# Editing a nanobody against beta-microseminoprotein

The starting design is a nanobody that lies against rodent beta-microseminoprotein, using mainly its CDR2 loop and the neighboring framework. All structures and binding effects described here are computed, and none is measured.

Target: MKALLGSFVVLATFMTSCNAQCYFIPGTEPGMNLNDECQDIDGAKYPVHKTWQTENCFECTCNEEGIQCCNKVPVPSGYDRLNCKTIFYKENCTYSVVERDDPGKTCDVSNWVL

Starting nanobody: QVQLVESGGGLVQAGGSLRLSCAASGYTSSIKIMGWFRQAPGKEREGVAAMNLERDAYLYADSVKGRFTISRDKGKNTVYLQMDSLKPEDTATYYCAALPSLFSLEDVLQWGQGTQVTVSS

A model of the two together, with the target as the first chain:
Amino acid sequence: MKALLGSFVVLATFMTSCNAQCYFIPGTEPGMNLNDECQDIDGAKYPVHKTWQTENCFECTCNEEGIQCCNKVPVPSGYDRLNCKTIFYKENCTYSVVERDDPGKTCDVSNWVL
Amino acid sequence: QVQLVESGGGLVQAGGSLRLSCAASGYTSSIKIMGWFRQAPGKEREGVAAMNLERDAYLYADSVKGRFTISRDKGKNTVYLQMDSLKPEDTATYYCAALPSLFSLEDVLQWGQGTQVTVSS
Repeated sequence: MKALLGSFVVLATFMTSCNAQCYFIPGTEPGMNLNDECQDIDGAKYPVHKTWQTENCFECTCNEEGIQCCNKVPVPSGYDRLNCKTIFYKENCTYSVVERDDPGKTCDVSNWVL
Repeated sequence: QVQLVESGGGLVQAGGSLRLSCAASGYTSSIKIMGWFRQAPGKEREGVAAMNLERDAYLYADSVKGRFTISRDKGKNTVYLQMDSLKPEDTATYYCAALPSLFSLEDVLQWGQGTQVTVSS
């Protein structure tokens, strides 16, 4: 049984072991994807072909079908899970792996996945 | 506070359909997003679909695109997940969540207790 990390929190919900986790926001109004812009879930508008990054470090692209967003933050997978834990830094869109008993010290990471 | 009541899970054959529902009650004024997450045994909880209740806007994980549809009753804090063309890999505990924004998953206002969906081959 895998112990849940205290940081299984935010980005664990979109991680997979296979490929970069992606989501899609379909066009919700007739003609919207034909009128050169997409609208995200909060109503912000983007021109077709624009690429941008969300606050949660997803890279999004507007196309004629809607918005596709994919995770671009490498996730650590090769480390000592007994003695180390992950910390996600939203400001830098990075993970760090640190010692559980001394988070000021980093752990070796042998593999990273998207 | 906020209470979430899920229903609609069960056992279904591959290729079949289920419809989940989630009703939010209590202090719902700060809910802007309701969504569905799932967790299979031995795996991390993952997002499935979400909806902005103020704008009737939707998003879907790519793994369920074209098969699942999120919807709601207008004027209510009740969302549905219509799950069609179910596959064994959709087997999981499905959780409803209420959020003040999509990009604040740390700020989940409430999780439901979960409803089991089992898809047999």

Numbering is sequential along each chain, and residues are the binder's unless assigned to the target. Framework residues Tyr60 and Asp62 make backbone hydrogen bonds with target Phe24 and Cys22, while Leu59 rests on Tyr23 and Ile25 of the same target strand. Asn52, Ala57 and Leu102 gather around target Ile41. This design is the first template, the running best from which each candidate is made and against which it is judged.

## Asn52Asp and Leu105Ile

For Asn52Asp with Leu105Ile, predicted binding is about flat. Asp52 gives up the hydrogen bonds that asparagine makes to target Ile41 and Asp42, and position 105, in CDR3, moves from target Val10 to Tyr95. The shifted pose adds a backbone hydrogen bond between Tyr58 and target Phe24, which may compensate. The template stays.

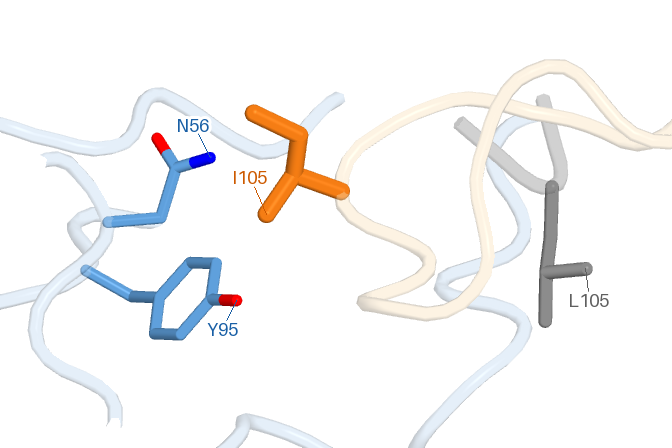
Leu105Ile near target Asn56 and Tyr95, with the old binder overlaid on the new pose, the old side chain gray, the new orange and the target blue. Each close-up shows one of several predicted models, with close polar atoms joined by dashes; the description keeps to bonds found in a majority of the models.

## Leu59Asp and Leu105Phe

The Leu59Asp, Leu105Phe form is predicted to grip far less tightly and is dropped. It has no reliable pose to inspect. In the template these leucines touch target Tyr23, Ile25 and Val10, and burying a charged aspartate against the first two is plausibly costly.

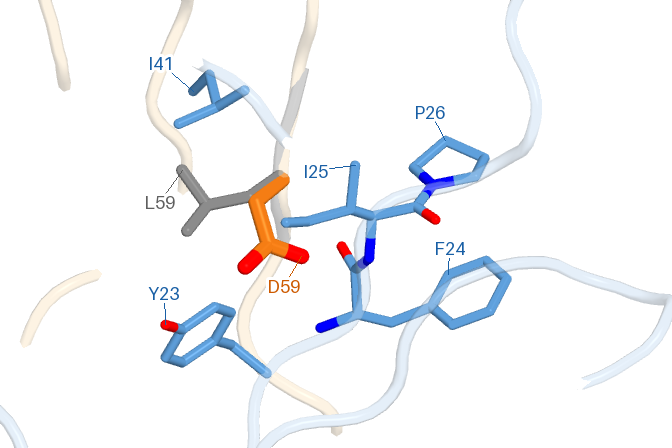
Leu59Asp on the template's pose, beside target Tyr23 and Ile25.

## Phe103Leu and Glu106Met

If Phe103Leu and Glu106Met were made, binding would be expected to change little. Phe103 leans on target Asn56 and makes a backbone hydrogen bond to it, whereas Leu103 only grazes it in a shifted pose. Met106 brushes target Tyr95, where glutamate has no steady partner. Neither edit is kept.

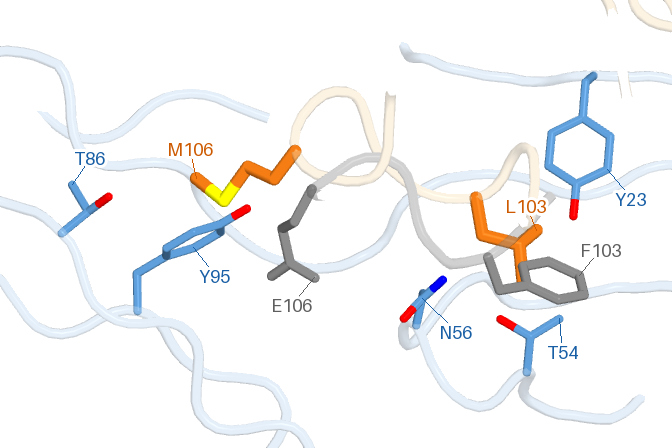
Phe103Leu and Glu106Met near target Asn56 and Tyr95, overlaid on the new pose.

## Ile33Val and Asn52Gly

The prediction for Ile33Val with Asn52Gly is that binding goes down, so the template stands. No dependable pose emerges. Ile33, in CDR1, only skims target Ile41, but Asn52 hydrogen-bonds to target Ile41 and Asp42. Glycine removes that side chain and may also loosen the loop.

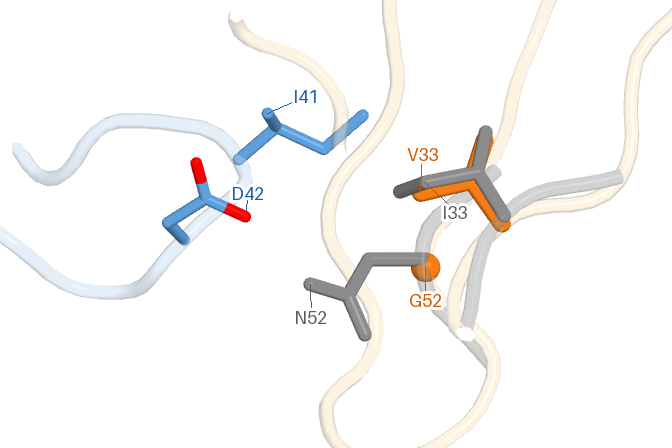
Asn52Gly and Ile33Val on the template's pose, by target Ile41 and Asp42.

## Glu54Asn and Arg55Ile

The Glu54Asn, Arg55Ile form is predicted to hold the target more tightly. Position 54 has no steady contact either way. Arg55 lies against target Asp42 and Gly43, while Ile55 lightly touches the target stretch from Gln39 to Gly43. The pose shifts and Ile33 settles onto target Ile41, so the benefit may come indirectly, through better hydrophobic packing. This candidate becomes the template.

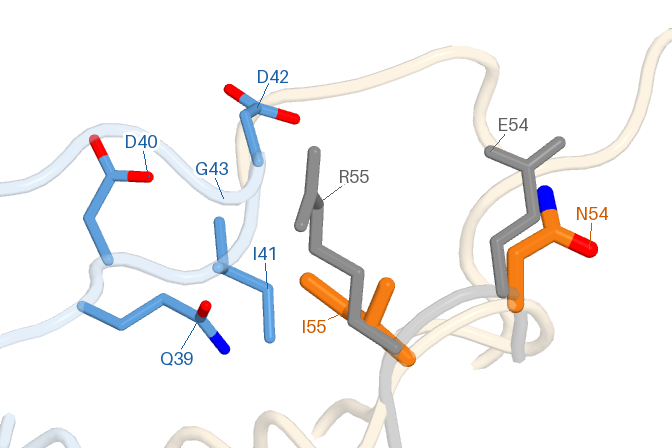
Arg55Ile and Glu54Asn beside target Gln39 through Gly43.

## Tyr58Phe and Ser104Leu

With Tyr58Phe and Ser104Leu, modelled binding would be badly compromised. Phe58 lacks tyrosine's hydroxyl but still rests on target Pro26. Leu104 grazes target Asn56, as serine does, along with target Ser7 and Val10. The pose moves, but these contacts do not explain so large a loss. Both edits are discarded.

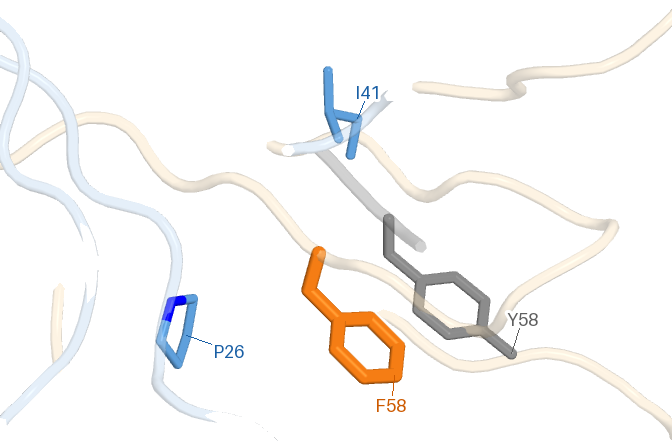
Tyr58Phe with target Pro26 and Ile41.

## Ile55Asn and Ser104His

The call for Ile55Asn with Ser104His is that predicted binding is sharply down, with no trustworthy pose. Asparagine puts a polar group by target Gln39 through Gly43, and histidine adds bulk near target Asn56. Either could be responsible, and neither is kept.

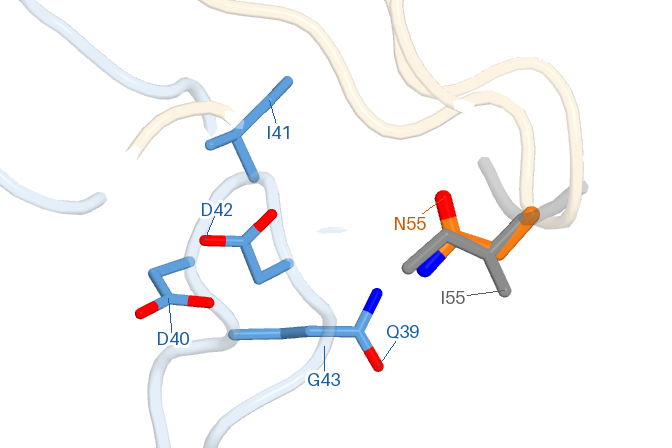
Ile55Asn on the template's pose, along target Gln39 through Gly43.

## Leu59Phe and Asp107Pro

The Leu59Phe, Asp107Pro form has a much weaker computed grip and is set aside. Its pose is uncertain. An aromatic ring may crowd the place where leucine fits against target Tyr23 and Ile25. Asp107 has no steady contact here, but proline could distort the CDR3 backbone.

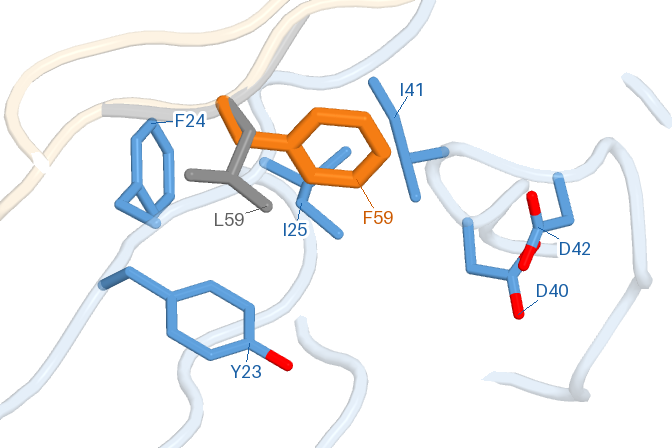
Leu59Phe on the template's pose, near target Tyr23, Ile25 and Ile41.

## Tyr58Thr and Leu59Val

Making Tyr58Thr and Leu59Val would be expected to weaken binding. Thr58 loses the ring's packing on target Pro26, although Val59 keeps target Tyr23 and Ile25 and adds Phe14 and Ile41. As the pose shifts, Ile33 leaves target Ile41 and Glu44 loses a salt bridge to target Arg81. These losses may outweigh the local gains, and the template stays.

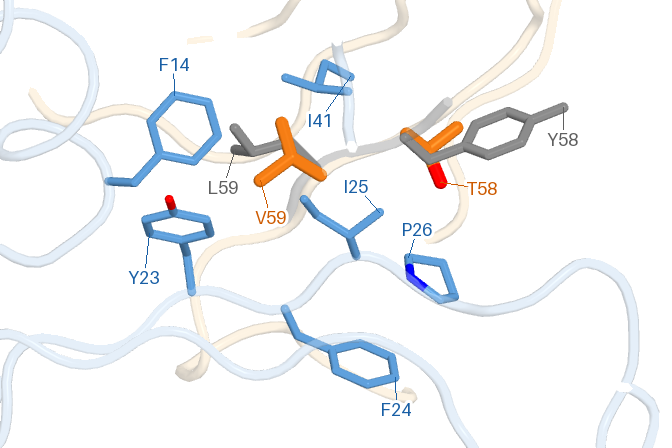
Leu59Val and Tyr58Thr near target Tyr23, Ile25 and Pro26, overlaid on the new pose.

## Ser101Arg and Glu106Trp

For Ser101Arg with Glu106Trp, predicted binding is up. Ser101 hardly reaches target Asp42, but the long, positive arginine forms salt bridges with target Asp42 and Glu55. Glu106 only skims the surface, whereas tryptophan lies against the aromatic target residues Phe88 and Tyr95. Gly42 also gains a backbone hydrogen bond to target Arg81. Both edits plausibly help, and both enter the template.

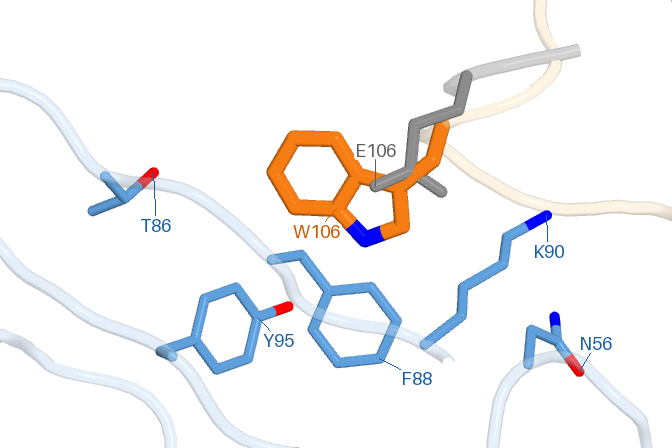
Glu106Trp with target Phe88, Lys90 and Tyr95.

## Ile33Arg and Leu102Ile

The Ile33Arg, Leu102Ile form is predicted to bind far less tightly and is dropped. Arg33 trades packing on target Ile41 for a salt bridge with target Asp42, while position 102 moves from target Asp42 and Glu55 to Ile41. Arg101 loses its own bridge to that aspartate, suggesting that the arginines compete. The bond from Gly42 to target Arg81 also goes.

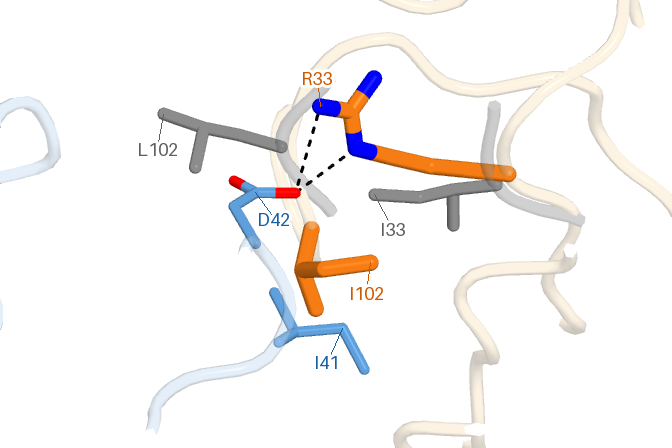
Leu102Ile and Ile33Arg by target Ile41 and Asp42, overlaid on the new pose.

## Ala57Val and Leu105Pro

If Ala57Val and Leu105Pro were made, binding would be expected to improve. The larger valine keeps alanine's contact with target Ile41 and reaches target Gln39. Leu59 now meets target Ile41 too, although Leu102 leaves target Asp42. Position 105 has no steady contact before or after, so any help from proline may come from stiffening CDR3. Both edits are carried forward.

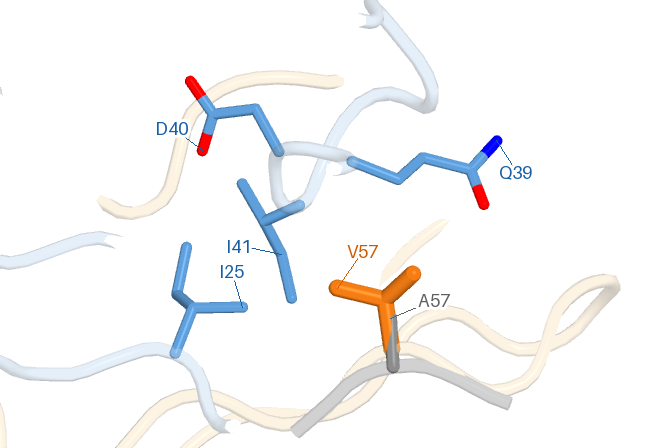
Ala57Val with target Ile25, Gln39 and Ile41.

## Ile33Leu and Leu53Thr

The prediction for Ile33Leu with Leu53Thr is roughly unchanged binding. Leucine covers target Ile41 as isoleucine does, and position 53 has no steady target contact in either form, which probably explains the tolerance. The template is retained.

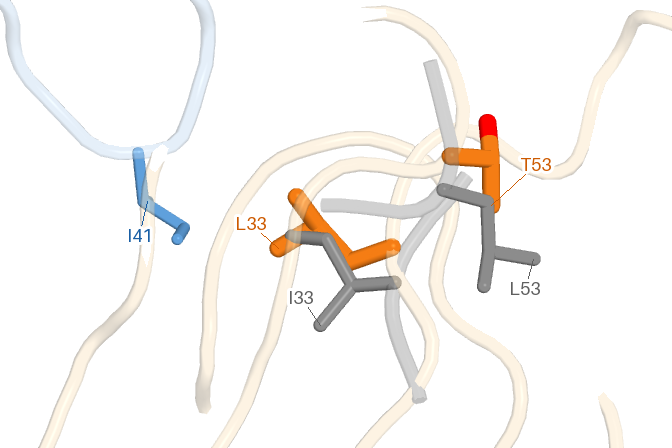
Ile33Leu and Leu53Thr with target Ile41.

## Ile55Asn and Leu59Ile

The Ile55Asn, Leu59Ile form has a weaker predicted hold and is not adopted. In this template Ile55 rests on target Gln39, which asparagine only brushes. Ile59 keeps target Tyr23, Ile25 and Ile41. Lost packing at position 55 is a plausible cause, though altered branching at 59 may also matter.

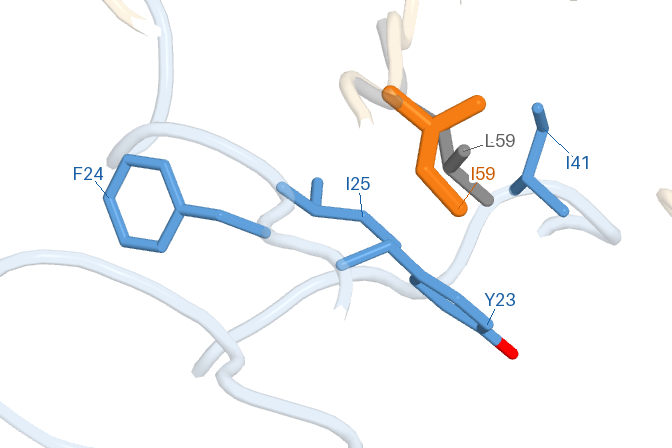
Leu59Ile among target Tyr23, Ile25 and Ile41.

## Ile33Val and Ile55Thr

With Ile33Val and Ile55Thr, computed binding would be compromised. Val33 still meets target Ile41, but the smaller, more polar Thr55 scarcely reaches target Gln39, and Lys65 leaves target Phe24. New contacts with target Pro26, Asp42 and Asn56 apparently do not compensate, and the template stands.

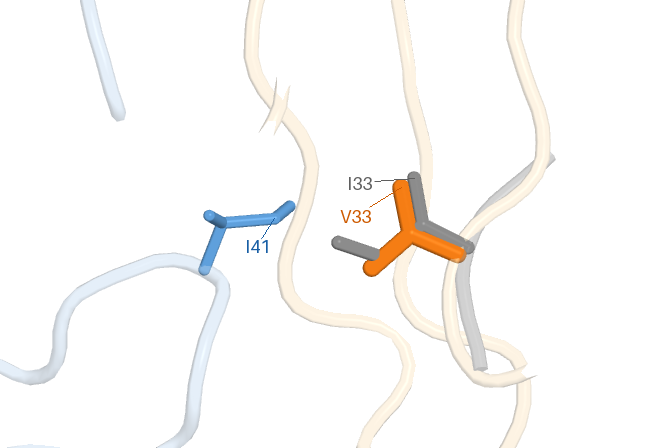
Ile33Val beside target Ile41.

## Ala50Trp and Tyr58Ile

For Ala50Trp with Tyr58Ile, predicted binding falls steeply. Before and after, position 50 only grazes target Ile41, and position 58 target Phe24 through Pro26. The visible loss lies elsewhere, as Gly42 and Glu44 release target Arg81 and Glu44 also releases target Tyr79. The local contacts do not show why. Neither edit is kept.

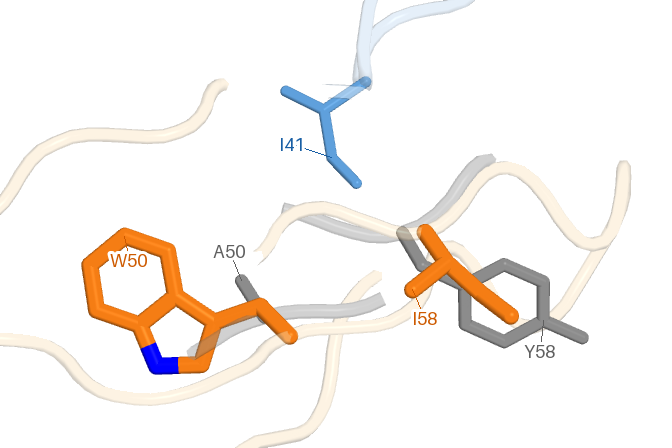
Tyr58Ile and Ala50Trp with target Ile41.

## Asn52Trp and Leu102Tyr

The Asn52Trp, Leu102Tyr form is predicted to grip much more weakly and is discarded. No reliable pose is found. In the template, Asn52 hydrogen-bonds to the backbone of target Ile41 and Leu102 lies on target Glu55. Large rings may not fit at one or both sites.

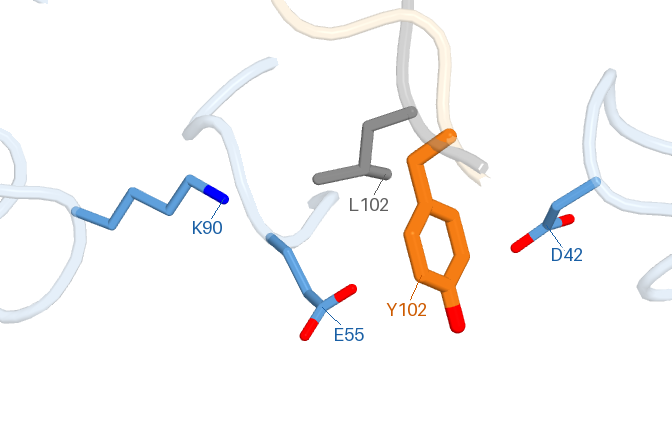
Leu102Tyr on the template's pose, near target Asp42, Glu55 and Lys90.

## Leu59Val and Asp107Gln

Making Leu59Val and Asp107Gln would be expected to impair binding severely, so the template stays. Val59 keeps leucine's partners, but neutral Gln107 loses the salt bridge that Asp107 now makes with target Lys90. The pose shifts, and the framework bonds to target Tyr79 and Arg81 break. Lost charge pairing may contribute, though valine is not cleared.

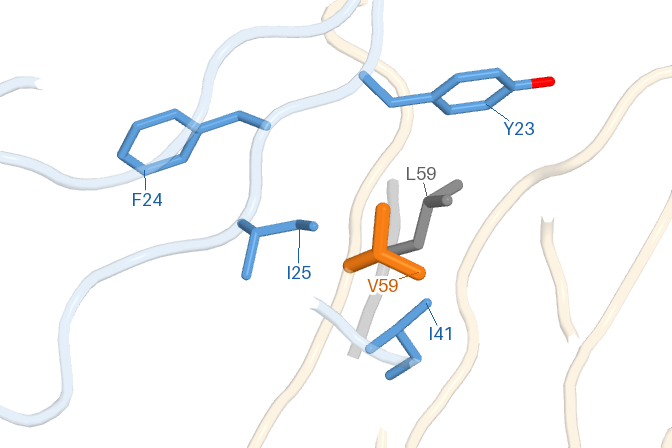
Leu59Val among target Tyr23, Ile25 and Ile41.

## The final design and what the target wants

The best design carries Glu54Asn, Arg55Ile, Ala57Val, Ser101Arg, Leu105Pro and Glu106Trp. It is predicted to bind far better than the start, with a confidently modelled interface.

Final nanobody: QVQLVESGGGLVQAGGSLRLSCAASGYTSSIKIMGWFRQAPGKEREGVAAMNLNIDVYLYADSVKGRFTISRDKGKNTVYLQMDSLKPEDTATYYCAALPRLFSPWDVLQWGQGTQVTVSS

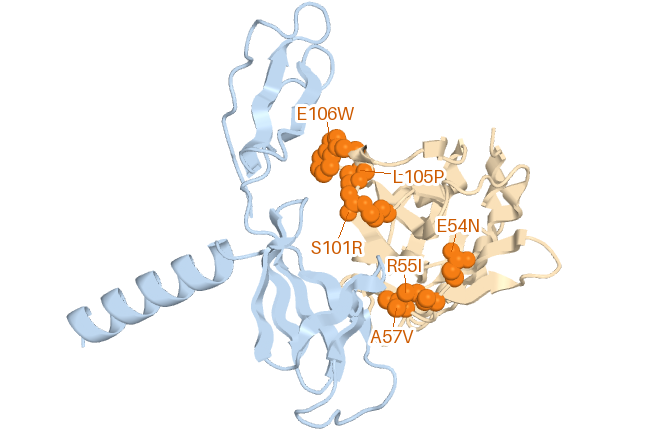
The final complex, with the target pale blue, the binder pale orange and the changed side chains as orange spheres.

The predictions favor aliphatic side chains around target Ile41 and Gln39: isoleucine or leucine at 33, isoleucine at 55, valine at 57 and leucine at 59, which also covers target Tyr23 and Ile25. Asn52 adds a hydrogen bond to the target backbone. The framework matters too, with Tyr60 and Asp62 pairing along the target strand and Gly42 and Glu44 holding target Arg81.

In CDR3, they favor a positive residue at 101 for target Glu55, with Leu102 alongside, a large aromatic at 106 for target Phe88 and Tyr95, and an acid at 107 for target Lys90.

Because the edits come in pairs, individual blame remains an inference. Even so, the predictions argue against replacing Leu59 or Tyr58, putting small polar residues at 55, placing glycine or tryptophan at 52, enlarging Ser104, or adding an arginine at 33 alongside Arg101.